# Mutations in a nanobody directed at a BolA family regulator

A phenylalanine, standing where a helix gives way to a loop and then a strand, marks the site examined here on a BolA family transcriptional regulator from Alphaproteobacteria. The binder is a nanobody of 116 residues.

Target sequence: MNRKAKITNILNENLDLYRCYVSDVSESHKGHSGYVKGEETHFEVFIISNDFENKNRLERHKMVNNFLKNEFLGSLHSITYKLMTVSESKKN

Starting nanobody: QVQLQESGGGLVQAGGSLRLSCAASGNTSDILVTGWYRQAPGKEREFVAGINDDETGYADSVKGRFTISRDNAKNTVYLQMNSLKPEDTAVYYCAAATEIRTSLYWGQGTQVTVSS

A model of the two together, with the target as the first chain:
Amino acid sequence: MNRKAKITNILNENLDLYRCYVSDVSESHKGHSGYVKGEETHFEVFIISNDFENKNRLERHKMVNNFLKNEFLGSLHSITYKLMTVSESKKN
Amino acid sequence: QVQLQESGGGLVQAGGSLRLSCAASGNTSDILVTGWYRQAPGKEREFVAGINDDETGYADSVKGRFTISRDNAKNTVYLQMNSLKPEDTAVYYCAAATEIRTSLYWGQGTQVTVSS
Repeated sequence: MNRKAKITNILNENLDLYRCYVSDVSESHKGHSGYVKGEETHFEVFIISNDFENKNRLERHKMVNNFLKNEFLGSLHSITYKLMTVSESKKN
Repeated sequence: QVQLQESGGGLVQAGGSLRLSCAASGNTSDILVTGWYRQAPGKEREFVAGINDDETGYADSVKGRFTISRDNAKNTVYLQMNSLKPEDTAVYYCAAATEIRTSLYWGQGTQVTVSS
């Protein structure tokens, strides 16, 4: 199972997902520290879930990072998050 | 803010052993994962081993030869390297992921040279 699929499965198991979008952006980071050719090292993750209700941005990051902590036991080097409630996703 | 300081690198004969240390300072309670990466001349940095509260992970090339461990009282992570090969020659970097920051903190690296 590739890392994109593993991340998606972990998020689905731990959150009630309204939307979840996981992008492997490793190739746009070629030449940066931590890049490994042929490895999925950098991701962007966009999650819409009401599990984020009553949590500030820092608390949301901590929550999701803890779900994914074992993925950092390999070549995963960076994830950029966009973490919203359903209500927040409908404003704009 | 986390600072990482590697030590224990050096020159060793093939088949020999070496132990690297990574001492962490600063907001060490925020650390989720600590690990080791290495970079040989002309190559990209590659994962070697990692440890969190629950599990360890190893690159296939070092499984059975390298062991990662942690001493929480000293805020220090160790890499025990046994059965060393010339192919293990690299700069070894300590790295950490935290609850708050989504990219790794890096140490400055320590040279390991394995002679045949």

Numbering runs sequentially along each chain rather than by an antibody scheme. All structures are computed, and every effect on binding is a prediction, not a measurement. Each candidate adds mutations to the best design so far, the incumbent, which is initially the starting nanobody.

## G to R at position 57, A to I at 97, L to R at 104

This variant is predicted to gain affinity and becomes the incumbent. The starting design has no reliable pose, whereas I97 in CDR3 now packs on target F72, and R104 lies against target H77 while hydrogen-bonding to the backbone of F72, G74 and L76. Arginine suits such a loop because it can donate to several carbonyls at once. In CDR2, R57 rests on target L73 and bonds to the N70 backbone, despite the like charge of nearby K6. The three contributions cannot be separated.

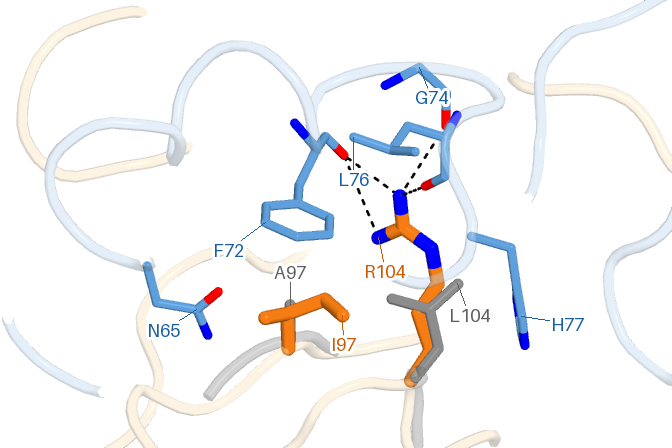
L to R at 104 and A to I at 97 near target F72, G74, L76 and H77, with old side chains gray, new ones orange and target residues blue. The close-ups each come from a single predicted structure, whose polar contacts are dashed; only those that persist from model to model count as bonds in the text.

## L to S at position 32, G to Y at 50, R to S at 57

The resulting binder is predicted to be far looser than the incumbent, with no dependable pose. Serine is probably too small to replace L32 of CDR1 against target N65, N66 and K69, or R57 against L73. Tyrosine may also crowd a position where glycine only grazes L73.

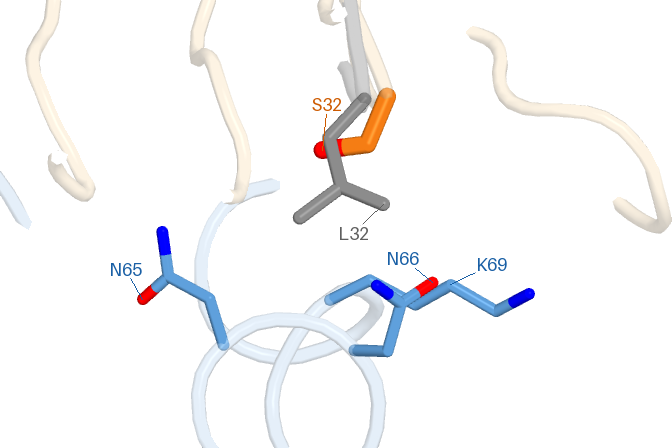
L to S at 32, overlaid on the earlier pose, with target N65, N66 and K69.

## N to E at position 52, E to K at 99, T to A at 102

Modeling suggests a large loss of affinity, and the pose becomes uncertain. In the incumbent, N52 hydrogen-bonds to target N70, E99 packs on K62 and bonds to N66, and T102 pairs its backbone with I79. Placing lysine beside target K62 may introduce repulsion.

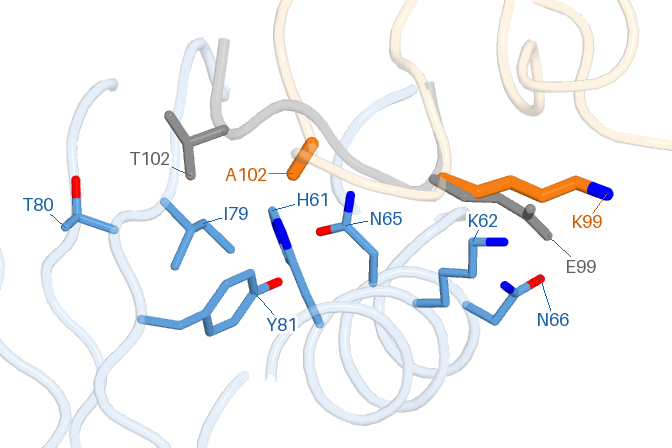
T to A at 102 and E to K at 99, overlaid on the earlier pose, with target K62, N66 and I79.

## R to M at position 57, I to S at 97, T to L at 102

This candidate greatly underperforms the incumbent in predicted binding and finds no settled pose. Methionine cannot supply the hydrogen bond of R57, serine offers target F72 little nonpolar surface, and leucine may be too bulky beside target I79.

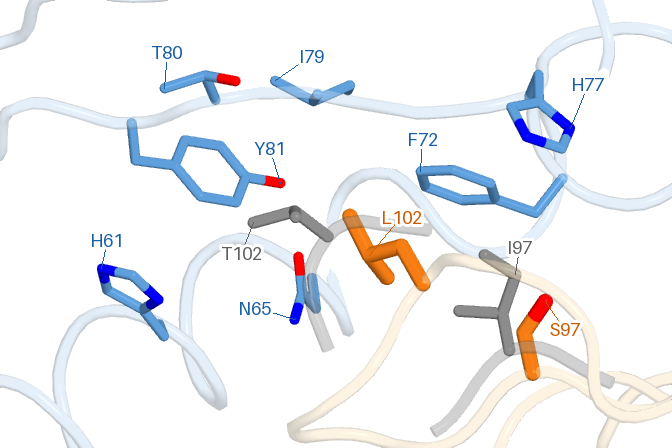
T to L at 102 and I to S at 97 near target F72, I79 and Y81.

## V to I at position 33, R to L at 57

A steep fall in affinity is expected, with no reliable complex. V33 nestles against target K69, F72 and L73, where an extra carbon may not fit. Leucine at 57 could still pack but cannot bond to the target backbone.

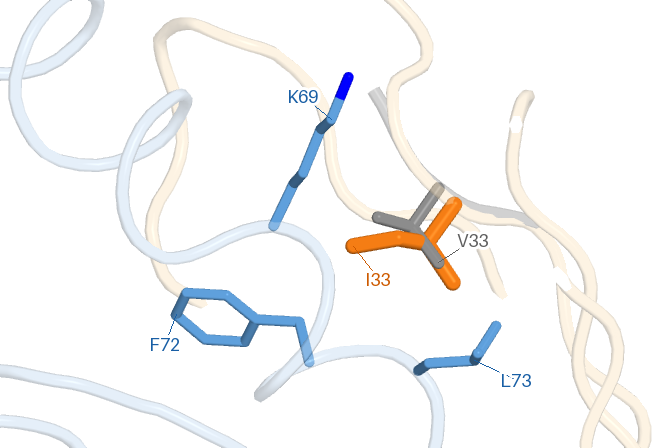
V to I at 33 near target K69, F72 and L73.

## D to Y at position 54, R to Y at 104

These mutations give a much looser predicted binder without a clear pose. They remove the salt bridge from D54 to target K69 and the bonds from R104 to the target loop, which a lone tyrosine hydroxyl is unlikely to reproduce.

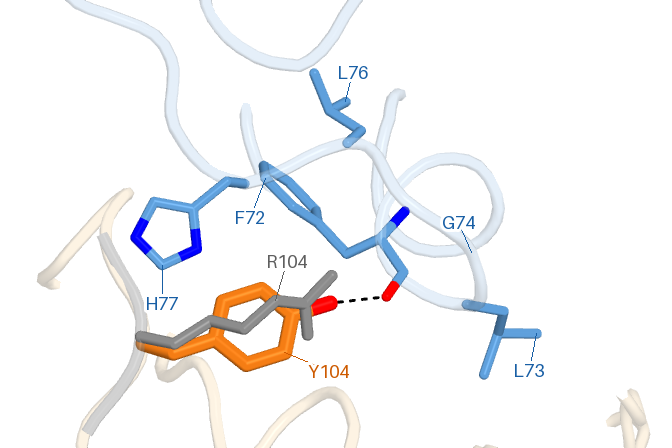
R to Y at 104 near target F72, G74, L76 and H77.

## I to A at position 51, D to I at 54, R to V at 104

Modeled affinity drops sharply and the pose is unresolved. I51 makes only glancing contact with target L73, so the likelier cause lies at 54 and 104, where nonpolar side chains can form neither the salt bridge nor the hydrogen bonds.

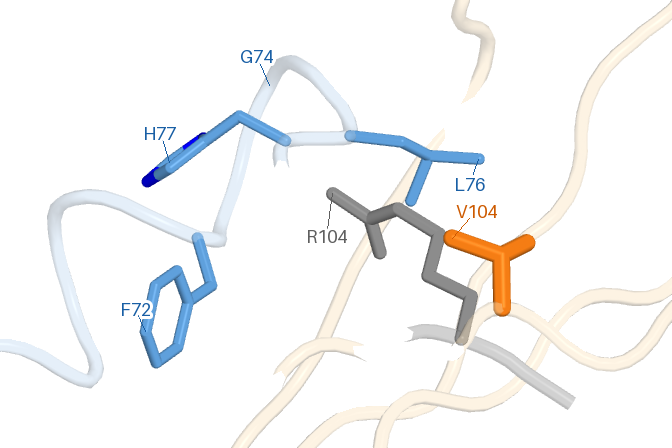
R to V at 104 near target F72, G74, L76 and H77.

## T to A at position 102, S to E at 103

This pair far outperforms the incumbent in predicted binding and replaces it. A102 keeps the backbone bond and packing with target I79 and adds F72 and Y81, suggesting that a small side chain lets CDR3 sit closer. E103 packs on target S78, which serine only brushed, while binder T98 loses its backbone bond to N65. Neither mutation is isolated, but the earlier loss involving A102 now seems attributable to its companions.

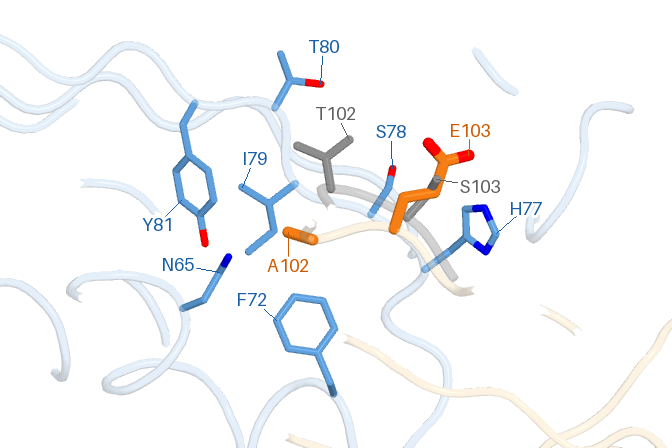
T to A at 102 and S to E at 103 near target F72, S78, I79 and Y81.

## G to S at position 50, D to Q at 53, R to K at 104

The variant is predicted to lose much of its affinity, along with a credible pose. G50 and D53 touch target L73 and K69 only lightly. Lysine preserves the charge at 104 but lacks the broad guanidinium group, so shape may matter as well as charge.

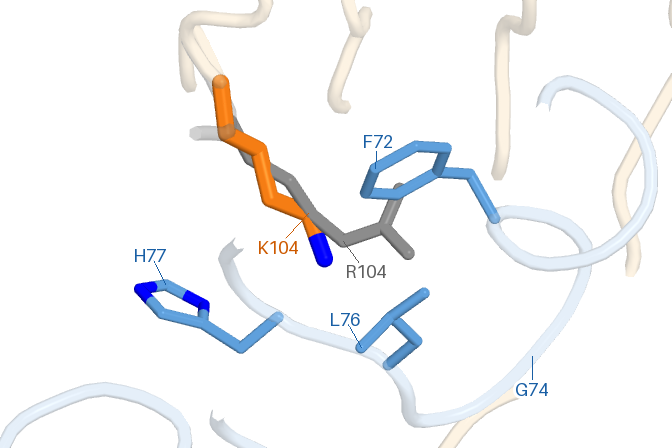
R to K at 104, overlaid on the earlier pose, with target F72, G74 and L76.

## L to N at position 32, I to L at 51

Here the computed binder is far looser, although it retains a pose. N32 merely skims target N65 and K69, where leucine packed, and binder V33 loses K69. L51 remains marginal at target L73. A new bond from binder E44 to the target K37 backbone evidently does not compensate.

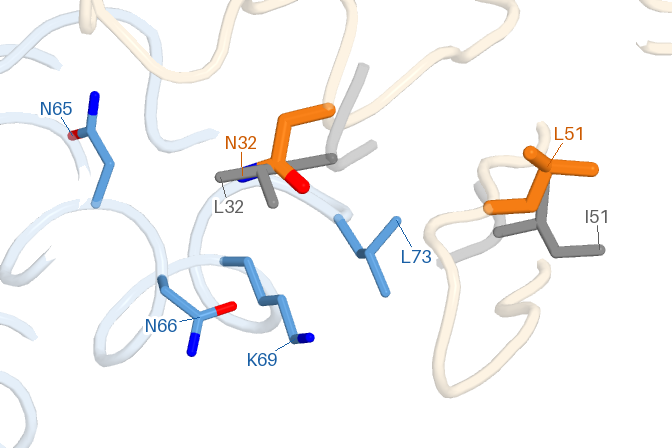
L to N at 32 and I to L at 51 near target N65, N66, K69 and L73.

## G to Y at position 50, D to Y at 54

Modeling indicates a large loss and no trustworthy pose. Crowding at 50 and removal of the salt bridge to target K69 are both plausible causes.

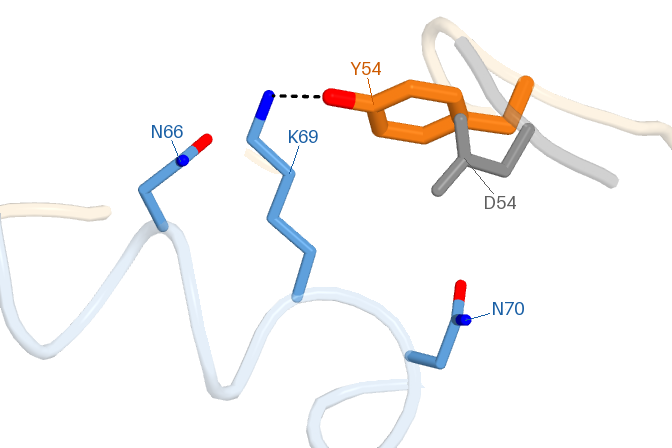
D to Y at 54 near target N66, K69 and N70.

## L to V at position 32, I to F at 97

This candidate falls far below the incumbent in predicted binding, with its placement undetermined. Both positions stay hydrophobic, but valine may fall short of the target helix around N65 and K69, and phenylalanine may overfill the space beside target F72.

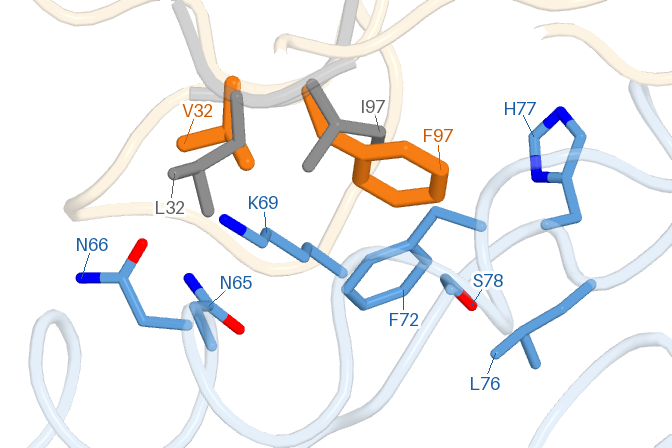
I to F at 97 and L to V at 32 near target N65, K69 and F72.

## I to F at position 51, E to S at 99, E to Y at 103

This variant is expected to gain affinity and becomes the incumbent. F51 still only grazes target L73, S99 gives up K62 but keeps its backbone bond to N65, and Y103 packs on H77 instead of S78. Framework residues Y37 and E44 now pack on target G74 and V36, and binder N52 bonds to the K69 backbone. Meanwhile, binder L32 loses N66, V33 loses K69, and the D54 salt bridge disappears. The gain may reflect this wider resettling.

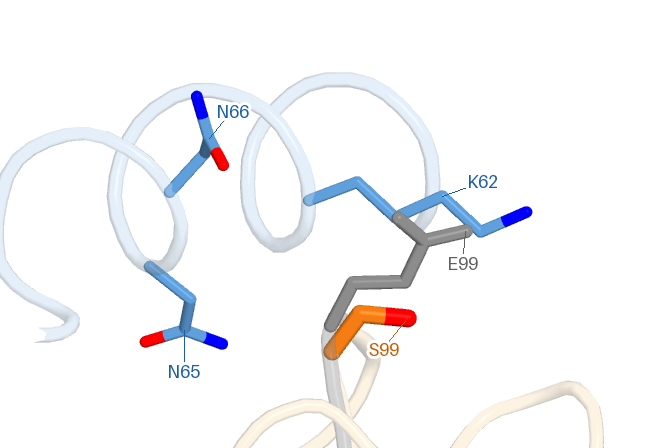
E to S at 99 near target K62, N65 and N66.

## T to V at position 28, I to T at 100, Y to E at 103

The resulting binder is predicted to be about as tight as the incumbent, which stays. Position 28 makes no lasting contact, and T100 adds target L58 to the K62 contact of isoleucine. E103 loosens its hold on target H77, but binder Y37, R104 and W106 make new contacts there, with Y37 ceasing to pack on G74.

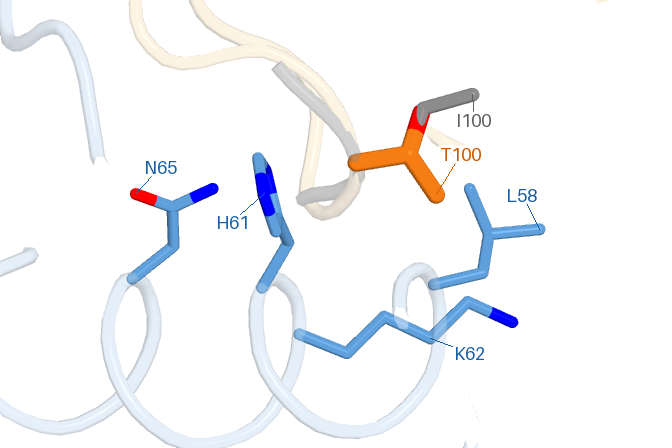
I to T at 100 near target L58 and K62.

## D to E at position 54, I to T at 100

Modeling suggests that affinity is retained, leaving the incumbent in place. E54 preserves the charge and the bond to target N70 while packing on K69, and T100 again reaches L58. The added contacts bring no evident benefit.

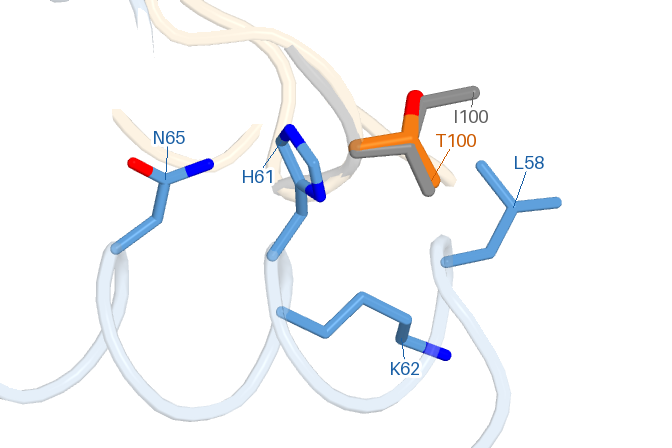
I to T at 100 near target L58, H61, K62 and N65.

## F to L at position 51, D to E at 54, R to G at 101

This candidate greatly underperforms in predicted binding. E54 forms a salt bridge with target K69, and the G101 backbone bonds to N65, which arginine scarcely touched. However, binder A102 loses target F72, and Y37 and E44 lose their packing. Since E54 was just tolerated, suspicion falls on L51, itself a marginal contact, or on glycine making CDR3 too flexible.

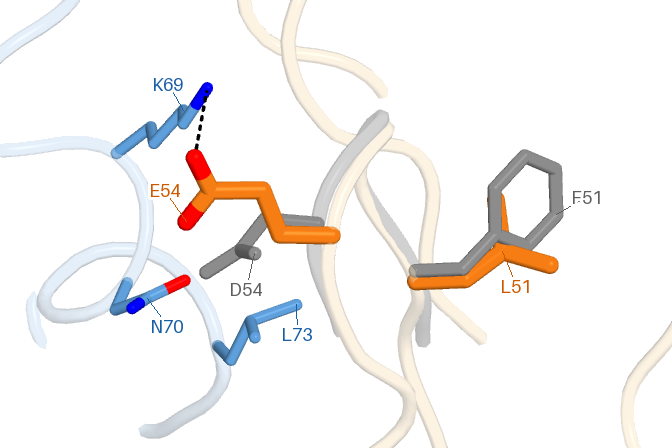
D to E at 54 and F to L at 51 near target K69, N70 and L73.

## D to L at position 30, I to T at 100, Y to E at 103

Predicted affinity is essentially unchanged, and the incumbent stands. L30 brushes target K62, where aspartate had no stable contact, and T100 adds L58. Binder R104 and W106 again engage target H77, perhaps offsetting the lost tyrosine.

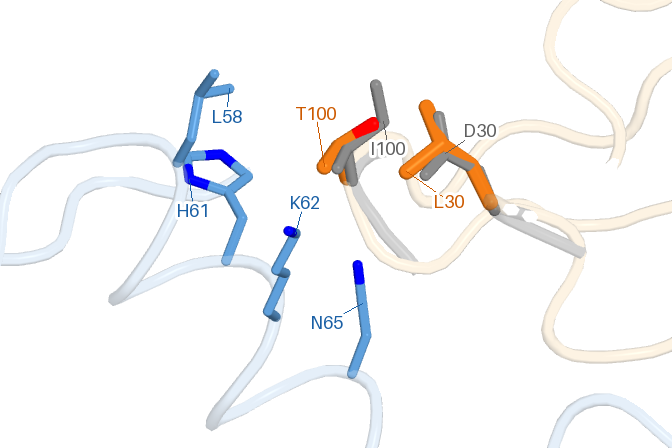
I to T at 100 and D to L at 30 near target L58 and K62.

## T to V at position 28, D to L at 30, Y to E at 103

The computed binder is roughly as tight as the incumbent and does not displace it. Neither CDR1 position holds a lasting contact, before or after. E103 packs on target H77 and S78, and binder W106 joins it at H77.

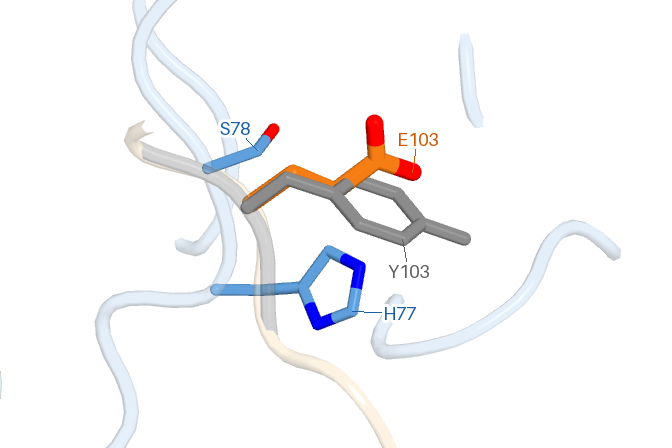
Y to E at 103 near target H77 and S78.

## The final design and what the target favors

The best design is the thirteenth candidate, which carries F51, R57, I97, S99, A102, Y103 and R104. It has a confidently modeled interface and is predicted to bind far better than the start.

Final nanobody: QVQLQESGGGLVQAGGSLRLSCAASGNTSDILVTGWYRQAPGKEREFVAGFNDDETRYADSVKGRFTISRDNAKNTVYLQMNSLKPEDTAVYYCAAITSIRAYRYWGQGTQVTVSS

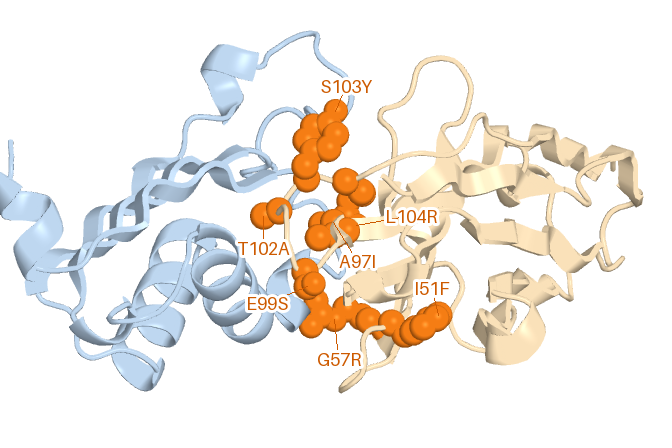
The whole final complex, with the target pale blue, the binder pale orange and side chains that differ from the start as orange spheres.

Because mutations always come in groups, preferences at single positions are inferences. The predictions favor nonpolar side chains of matched size around target F72 and L73: valine at binder position 33, isoleucine at 97 and alanine at 102, whose backbone pairs with target I79. They favor arginine at 104 and 57 for bonding to the target backbone. Along the target helix, they favor leucine at 32 against N65 and K69, with asparagine at 52 and acidic residues at 53 and 54 facing K69 and N70. Framework Y37, E44 and F47 extend the interface to target G74, V36 and L73.

Binder positions 28, 30, 100 and 103 tolerate the alternatives tried. The predictions argue against replacing either interface arginine, shrinking L32, enlarging G50 or removing the charge at 54, and every candidate that introduces leucine at 51 fares much worse.